# Side-chain replacements in a minibinder for a Roadblock/LAMTOR2 domain

The surface we are looking at is made of a helix, the loop that follows it, and a strand. The helix offers hydrophobic side chains, while the loop and strand offer backbone groups for hydrogen bonding. This surface belongs to a Roadblock/LAMTOR2 domain-containing protein from Croceicoccus, and the design that covers it is a 73-residue minibinder.

Here is the target: MAHATEVLHGFADLCRSLRYATILTDDGFEVASLSGEDNQNRRMASMASSMQALGDAVARDLRIGGSEYIIIAAETGYVIQLRVPEHMMVLAAHFDSAETVGKALSVARLAVSNMRALERDRAA

And here is the starting binder: ELPRISREKVDIYLKSNNELIIVIPLDNGGSVTIIIKFKEPSEEIARGFEERDFDVKPVIVDGEPMIRVRPRN

A model of the two together, with the target as the first chain:
């Protein structure tokens, strides 16, 4: 829990366009989030969990591998959802339109990598 | 926060047999694009749409070959 919050703070330091970020379990429970609008955070986490479950259900129905990422893009910004391997968790992050989607995805992948590294250090 | 979804038709594209691109028009005149990347390419995605009575056609979008998916007329 404290480690996930540390990852989110490092993530915010990497990207000024980041408006909100959360780490959820596969069940949709929030493990950590950056501070922001409390009601919006809870609703965003619920919506992110539903989108992840939908992607997983599609993959299961079609007997293809699981989803790697989900990007929701609009004119005013976008949301990136990225699975955290080995931990049964999802990173969901909201960016304003100042960032390119490619860079945002790269930064989100780095945040996931940092999450994996911190978990390895704790287990060792 | 996500805006509400328009009643207009949703556009669906499949790129490289592993990237599903869903364009959703909004009732405020804008749109939302959802991109779902699957870990492995699979021809089952396109076949799954054909089996569910969707029209599946190859198209070129911005120089990229894709498969457009729409409900059959």
């Amino acid at each position: 829990m404290a480690h996930a919050t540390e990852v989110l703070h490092g993530f915010a330091d990497l990207c000024r366009s980041l408006r909100y970020a959360t780490i959820l379990t596969d069940d949709g429970f929030e493990v950590a989030s950056l501070s922001g609008e409390d009601n919006q955070n809870r609703r965003m986490a619920s919506m992110a969990s539903s989108m992840q479950a939908l992607g997983d259900a599609v993959a299961r129905d079609l007997r293809i591998g699981g989803s790697e990422y989900i990007i929701i893009a609009a004119e005013t910004g976008y949301v990136i959802q990225l699975r955290v391997p080995e931990h049964m968790m999802v990173l969901a992050a909201h960016f304003d339109s100042a960032e390119t989607v490619g860079k945002a995805l790269s930064v989100a992948r780095l945040a996931v990598s940092n999450m994996r590294a911190l978990e390895r250090d704790r287990a060792a | 926060e996500l805006p509400r979804i328009s009643r207009e038709k949703v556009d669906i594209y499949l790129k490289s047999n592993n990237e599903l691109i869903i364009v959703i028009p909004l009732d405020n005149g804008g749109s939302v694009t959802i991109i779902i990347k699957f870990k492995e390419p699979s021809e089952e995605i396109a076949r799954g749409f054909e089996e569910r009575d969707f029209d599946v056609k190859p198209v070129i979008v911005d120089g990229e070959p894709m498969i457009r998916v729409r409900p059959r007329n």

Every structure and every effect on binding described here is computed, with no experiment behind it. Each variant is made from, and compared with, the current lead, meaning the best design so far. At first that is the starting binder, which cannot be placed on the target with confidence.

Variant 1. We begin with Glu1Tyr at the binder's amino terminus and Phe38Gln in its third strand. Without a reliable pose, neither old residue has known partners. Predicted binding is weaker, and the placement stays uncertain. Trading a hydrophobic ring for a polar amide may be costly, but we cannot separate the two replacements.

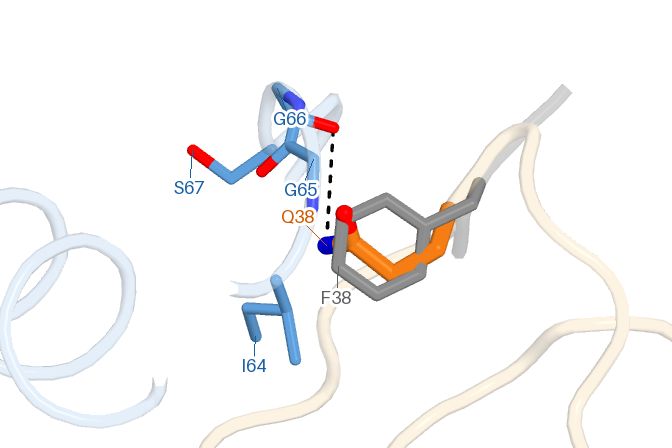
Phe38Gln near target Ile64, Gly65, Gly66 and Ser67, with the old binder laid onto the new pose, the old side chain gray, the new one orange and target residues blue. Throughout, dashed lines are the polar contacts of just the one model drawn; the discussion ignores those that don't recur across predictions.

Variant 2. Phe38Glu changes the same strand residue alone, its contacts still unknown. This scores below the current lead and gives no dependable pose. Here the loss belongs to position 38, which suggests that a charged carboxylate is a poor substitute for the nonpolar ring.

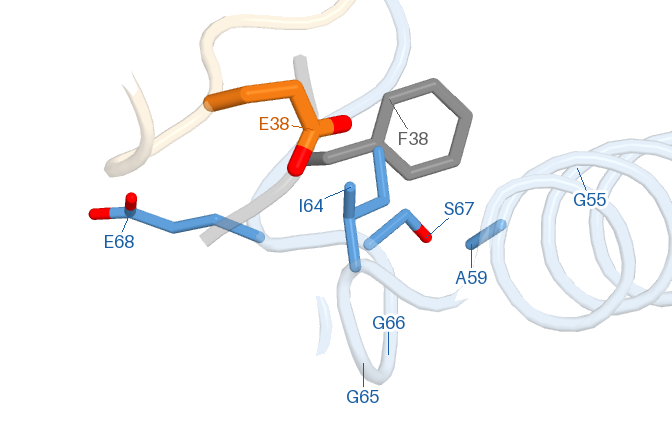
Phe38Glu, with target Gly55, Ala59 and Ile64 through Glu68.

Variant 3. Now Phe38Met comes with Gly48Met in the binder's first helix, where we cannot assign contacts either. Predicted affinity is lower, and the pose remains unresolved. Methionine is hydrophobic but lacks phenylalanine's flat, rigid shape, and at position 48 it adds bulk. Either change could be responsible.

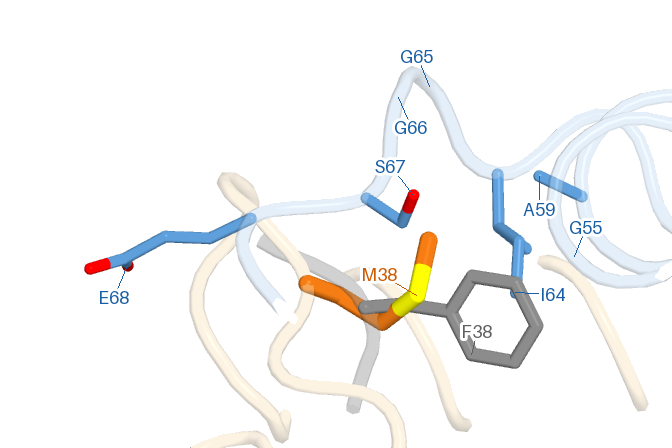
Phe38Met beside target Gly55, Ala59 and the stretch from Ile64 to Glu68.

Variant 4. Ile34Asp in the third strand and Ile45Trp in the first helix replace two residues with no established partners. The variant is predicted to bind worse, again without a trustworthy placement. A charge in a hydrophobic stretch of strand, or a large ring in the helix, might disturb the binder's own packing.

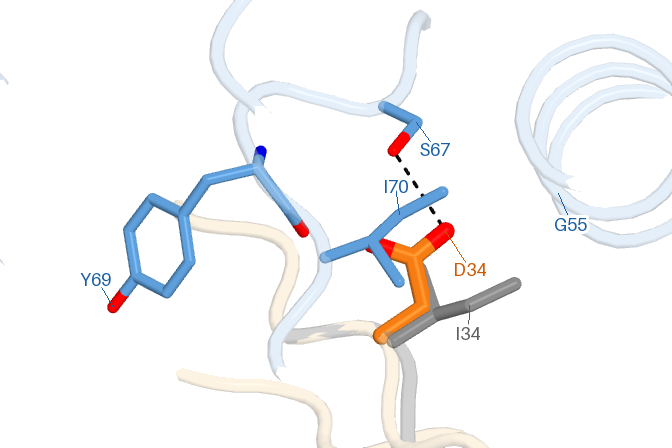
Ile34Asp with target Gly55, Ser67, Tyr69 and Ile70, the old binder overlaid on the new pose.

Variant 5. Next, Phe38Tyr is paired with Arg52Val in the first helix, and what the old residues touch is still undefined. Predicted binding is reduced, and no reliable pose emerges. Tyrosine's hydroxyl could be awkward in nonpolar surroundings, but valine also suits helices poorly, so the cause remains open.

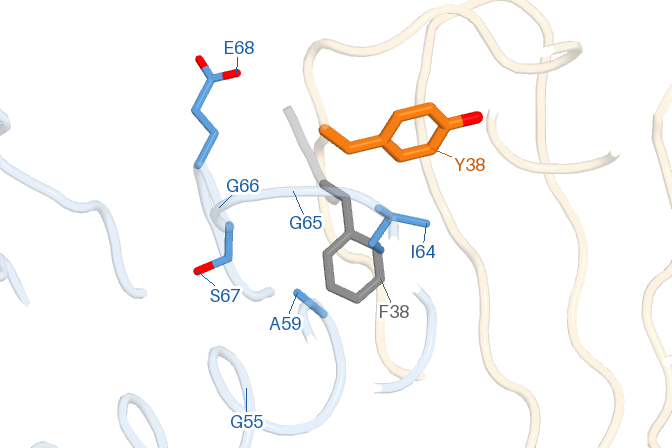
Phe38Tyr, shown with target Gly55, Ala59 and Ile64 through Glu68.

Variant 6. Asn28Asp, in a binder loop, accompanies Phe38Val, again with no contacts to start from. The pair scores below the current lead and leaves the placement in doubt. Every replacement of Phe38 has come with a loss, consistent with a preference for phenylalanine, although only glutamate is tested alone.

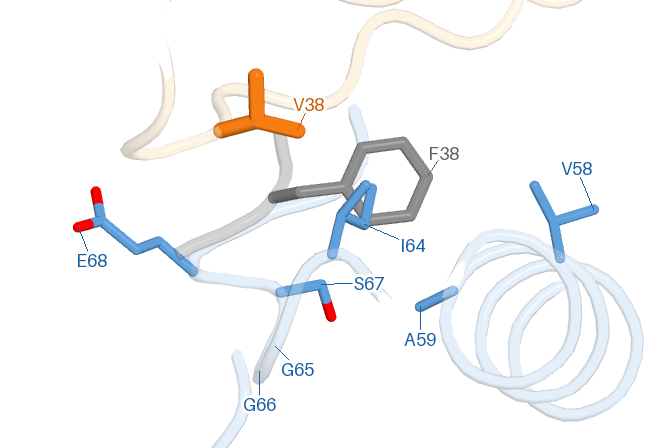
Phe38Val near target Val58, Ala59 and Ile64 through Glu68.

Variant 7. Ser42Trp puts a large aromatic side chain in the first helix, in place of a serine with no assignable contacts. Predicted binding is far stronger, and the binder now has a confident pose. Yet Trp42 makes no persistent contact with the target, so direct packing does not explain the gain. Perhaps it steadies the binder's fold. This variant becomes the current lead.

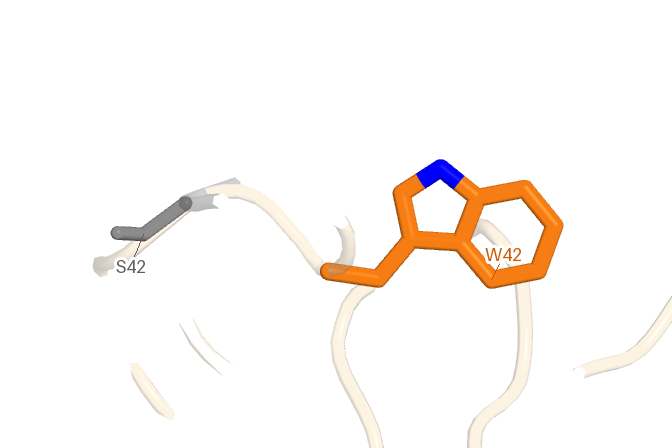
Ser42Trp, with the old binder laid onto the new pose and no target residue close enough to draw.

Variant 8. Glu1Ser at the terminus and Ile67Leu in the binder's fifth strand replace residues that have no lasting contact with the target. Predicted binding is improved. Neither new residue engages the target steadily, and binder Glu19 loses its packing against target Tyr69, so the contacts offer no explanation. We carry both replacements forward.

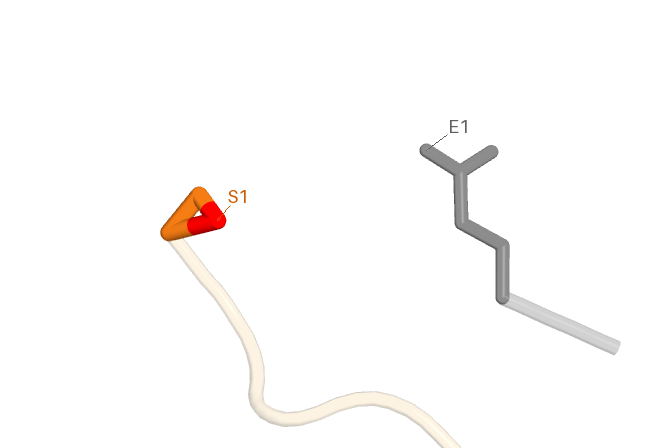
Glu1Ser, with the old binder overlaid on the new pose and no target residue within drawing range.

Variant 9. Ser6Phe and Glu40Ser both lie in binder loops. Ser6 has no regular partner, while Glu40 rests against target Ile64 and Gly65 and hydrogen-bonds to the Gly65 backbone. Predicted affinity is higher. Phe6 packs against target Val58, and Ser40 keeps the hydrogen bond and the Ile64 contact. Binder Ser1 and Leu2 gain backbone hydrogen bonds to target Asp61, and Leu2 meets target Leu62, although binder Ile34 leaves target Leu54. Better coverage of the target helix is a plausible reason, but neither replacement is isolated. Both join the current lead.

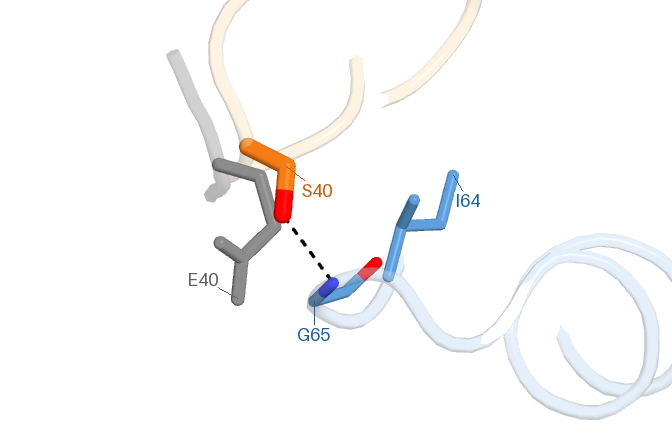
Glu40Ser beside target Ile64 and Gly65.

Variant 10. Arg52Glu reverses a charge in the first helix, where the arginine hydrogen-bonds to the backbone of target Asp61 and sits near the like charge of target Arg63. Predicted binding is essentially unchanged. Glu52 only grazes Asp61 and Leu62, binder Ser1 loses its bond to Asp61, and binder Phe38 gains contact with target Gly66. Relief of repulsion may offset the lost hydrogen bonds. We keep the arginine.

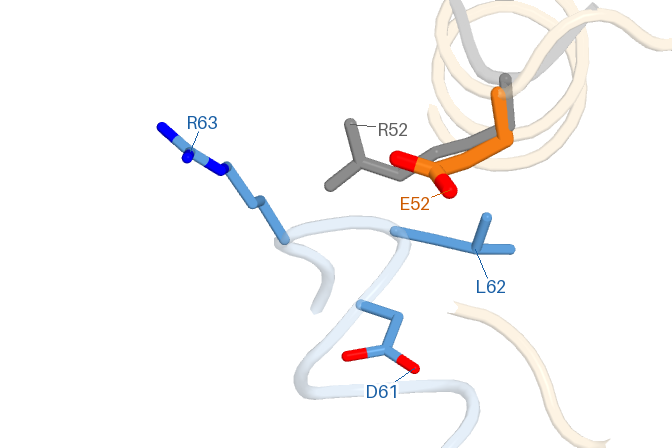
Arg52Glu with target Asp61, Leu62 and Arg63.

Variant 11. Asp11Glu changes a first-strand residue with no stable target contact, and Gly48Ala changes a helix residue that just brushes target Leu62. The variant scores about level with the current lead, which stays. Glu11 finds no partner, while binder Ala48 and Arg52 pack against Leu62 and binder Glu44 reaches target Ile64. The bond from Ser1 to target Asp61 disappears, perhaps cancelling a modest gain in packing.

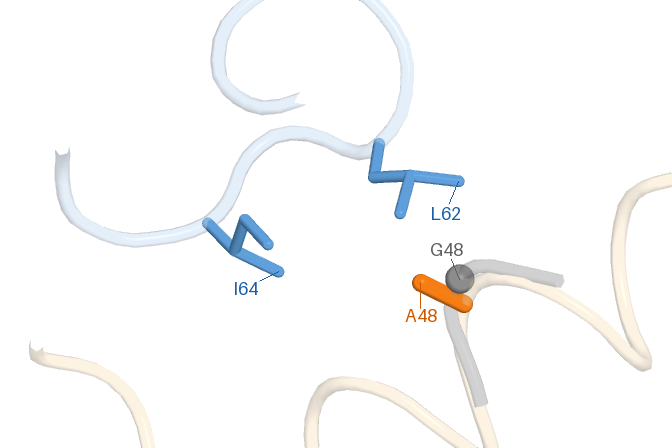
Gly48Ala near target Leu62 and Ile64.

Variant 12. Phe6His alters the loop residue lying against target Val58, and Arg52Ile alters the helix residue bonded to the backbone of target Asp61. This variant is predicted to bind worse. Ile52 packs against target Leu62, but His6 has no steady contact, binder Ser1 loses its hydrogen bond, and binder Leu2 no longer packs against Asp61 or Leu62. The more polar histidine may loosen the whole amino-terminal segment, though isoleucine could share the blame.

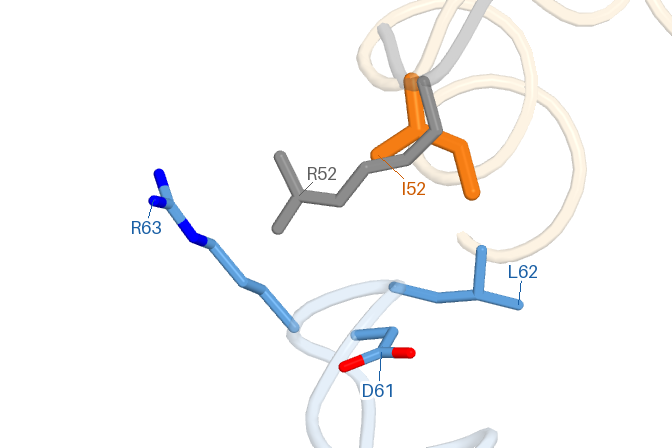
Arg52Ile beside target Asp61, Leu62 and Arg63.

Variant 13. Glu8Asp shortens a binder loop side chain that has no consistent partner on the target. Predicted affinity is about the same, and the current lead stands. Aspartate also stays out of the interface and keeps the charge, which probably explains why so little happens.

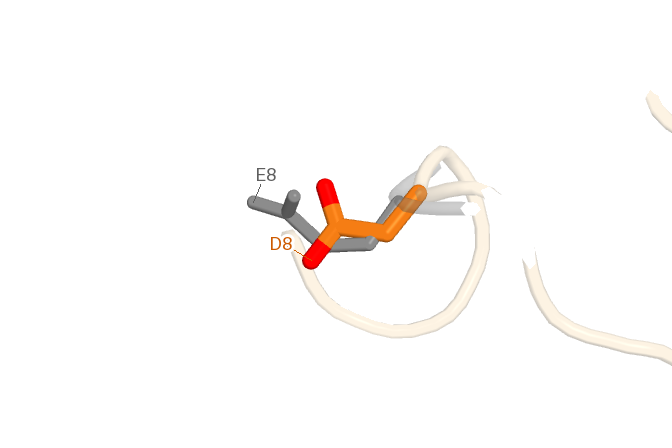
Glu8Asp, with no target residue near enough to be shown.

Variant 14. Lys37Met takes us to the third strand. The lysine pairs its backbone with target Glu68 and Tyr69, packs against both, and lies near the positive charge of target Arg109. Predicted binding is effectively unchanged. Methionine preserves the pairing and packing while removing the like charge, so that repulsion seems to cost little. Lys37 stays.

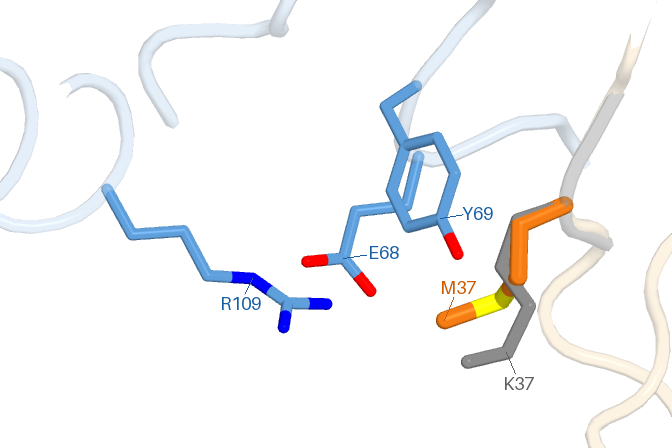
Lys37Met with target Glu68, Tyr69 and Arg109.

Variant 15. Here Ile35Thr is combined with Gly48Ala. Ile35, in the third strand, has both backbone pairing and packing with target Ile71, while Gly48 lightly touches target Leu62. The result scores on a par with the current lead and is set aside. Thr35 keeps the pairing but loses the packing. Binder Ala48 and Arg52 settle against Leu62, Lys39 against target Gly65 and Glu44 against target Ile64, while Ser1 loses its bond to target Asp61. The backbone may matter most at position 35, unless the added packing hides a loss.

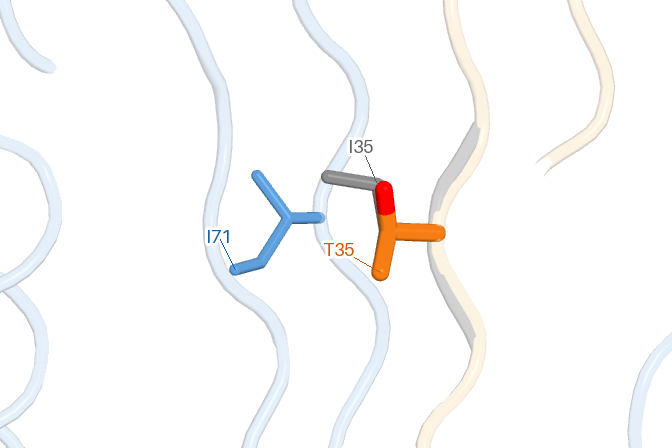
Ile35Thr next to target Ile71.

Variant 16. Gly48Ala and Phe49Leu change neighbours in the first helix, where the glycine skims target Leu62 and the phenylalanine packs against it. Predicted affinity is much the same, so neither is kept. Both new residues contact Leu62. Binder Ile36, Lys39 and Glu44 gain packing with target Gly55, Gly65 and Ile64 respectively, and the Ser1 hydrogen bond is again lost. Leucine appears to supply enough nonpolar surface here, at least alongside Ala48.

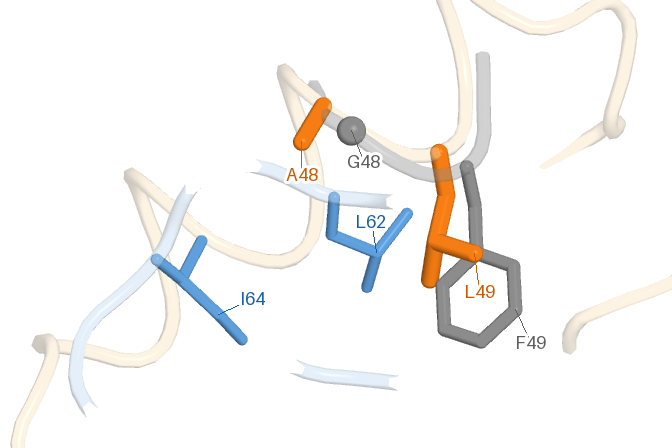
Gly48Ala and Phe49Leu with target Leu62 and Ile64.

Variant 17. Lys37Val replaces the strand residue paired with target Glu68 and Tyr69, and Gly48Tyr replaces the glycine at the edge of target Leu62. Predicted binding is far weaker, and the binder can no longer be placed reliably. Crowding at position 48 would fit the tolerance of alanine and the loss in the Gly48Met variant. But that position is never changed alone, and Val37 may contribute.

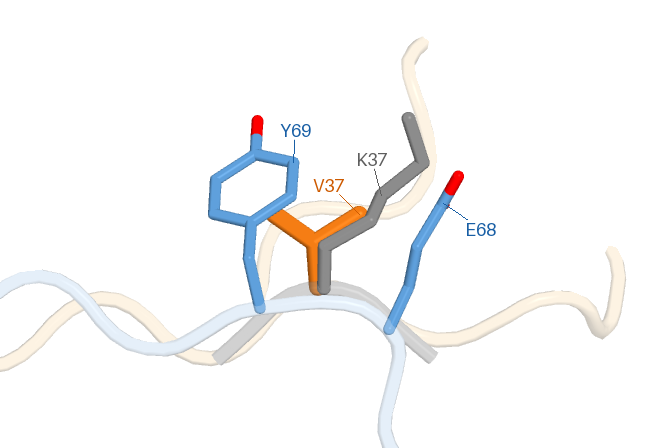
Lys37Val beside target Glu68 and Tyr69.

Variant 18. Phe6Leu changes the loop residue resting on target Val58, and Ser31Thr changes a third-strand residue in glancing contact with target Ala73 and Ala74. The variant is predicted to bind about as well as the current lead and is not adopted. Leu6 only just reaches Val58, and Thr31 remains as peripheral as the serine. Set beside the histidine variant, this suggests that hydrophobicity matters more than a ring at position 6.

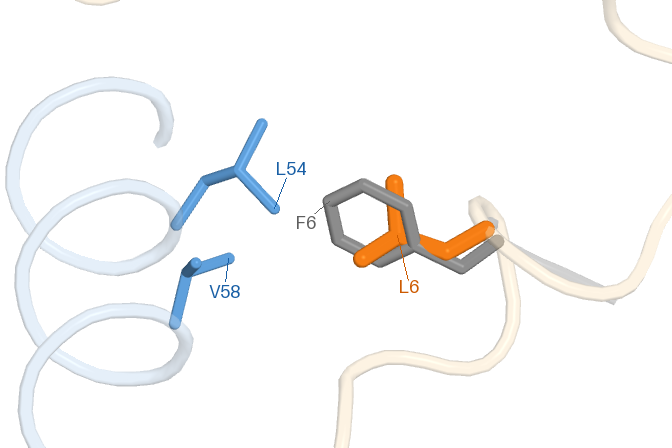
Phe6Leu near target Leu54 and Val58.

The best design overall is variant 9, which carries Glu1Ser, Ser6Phe, Glu40Ser, Ser42Trp and Ile67Leu. It scores far above the starting binder, and its predicted interface is confident.

Its sequence is: SLPRIFREKVDIYLKSNNELIIVIPLDNGGSVTIIIKFKSPWEEIARGFEERDFDVKPVIVDGEPMLRVRPRN

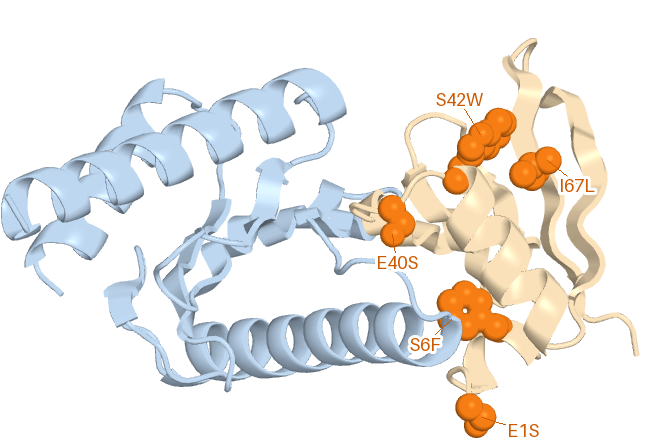
The whole final complex, with the target pale blue, the binder pale orange and the side chains that differ from the start as orange spheres.

So what does this target want? The predictions favor a binder strand paired with the target's own. Binder Thr33, Ile35, Lys37 and Lys39 make backbone hydrogen bonds along the target from Ala73 to Gly66, with some freedom of side chain at positions 35 and 37. Between them sit hydrophobic residues: Ile34 against target Met51, Ile36 against Leu54 and Ile70, and Phe38 among Val58, Ala59, Ile64 and Ser67. Binder Glu19 adds a hydrogen bond to target Tyr69.

Around that strand, the predictions favor nonpolar cover for the target's helix and loop, supplied by binder Leu2, Pro3, Phe6, Ile45 and Phe49, with leucine apparently tolerated at 6 and 49. A small polar residue at 40 is enough to bond to target Gly65, and tryptophan is strongly favored over serine at 42 despite making no steady target contact.

Removing the like charges at binder positions 37 and 52 brings no predicted gain. The clearest thing to avoid is a negative charge in place of Phe38. With less certainty, because those replacements come in pairs, the predictions also argue against other substitutes for Phe38, polar residues at 6 or 34, and extra bulk at 45 or anything much larger than alanine at 48.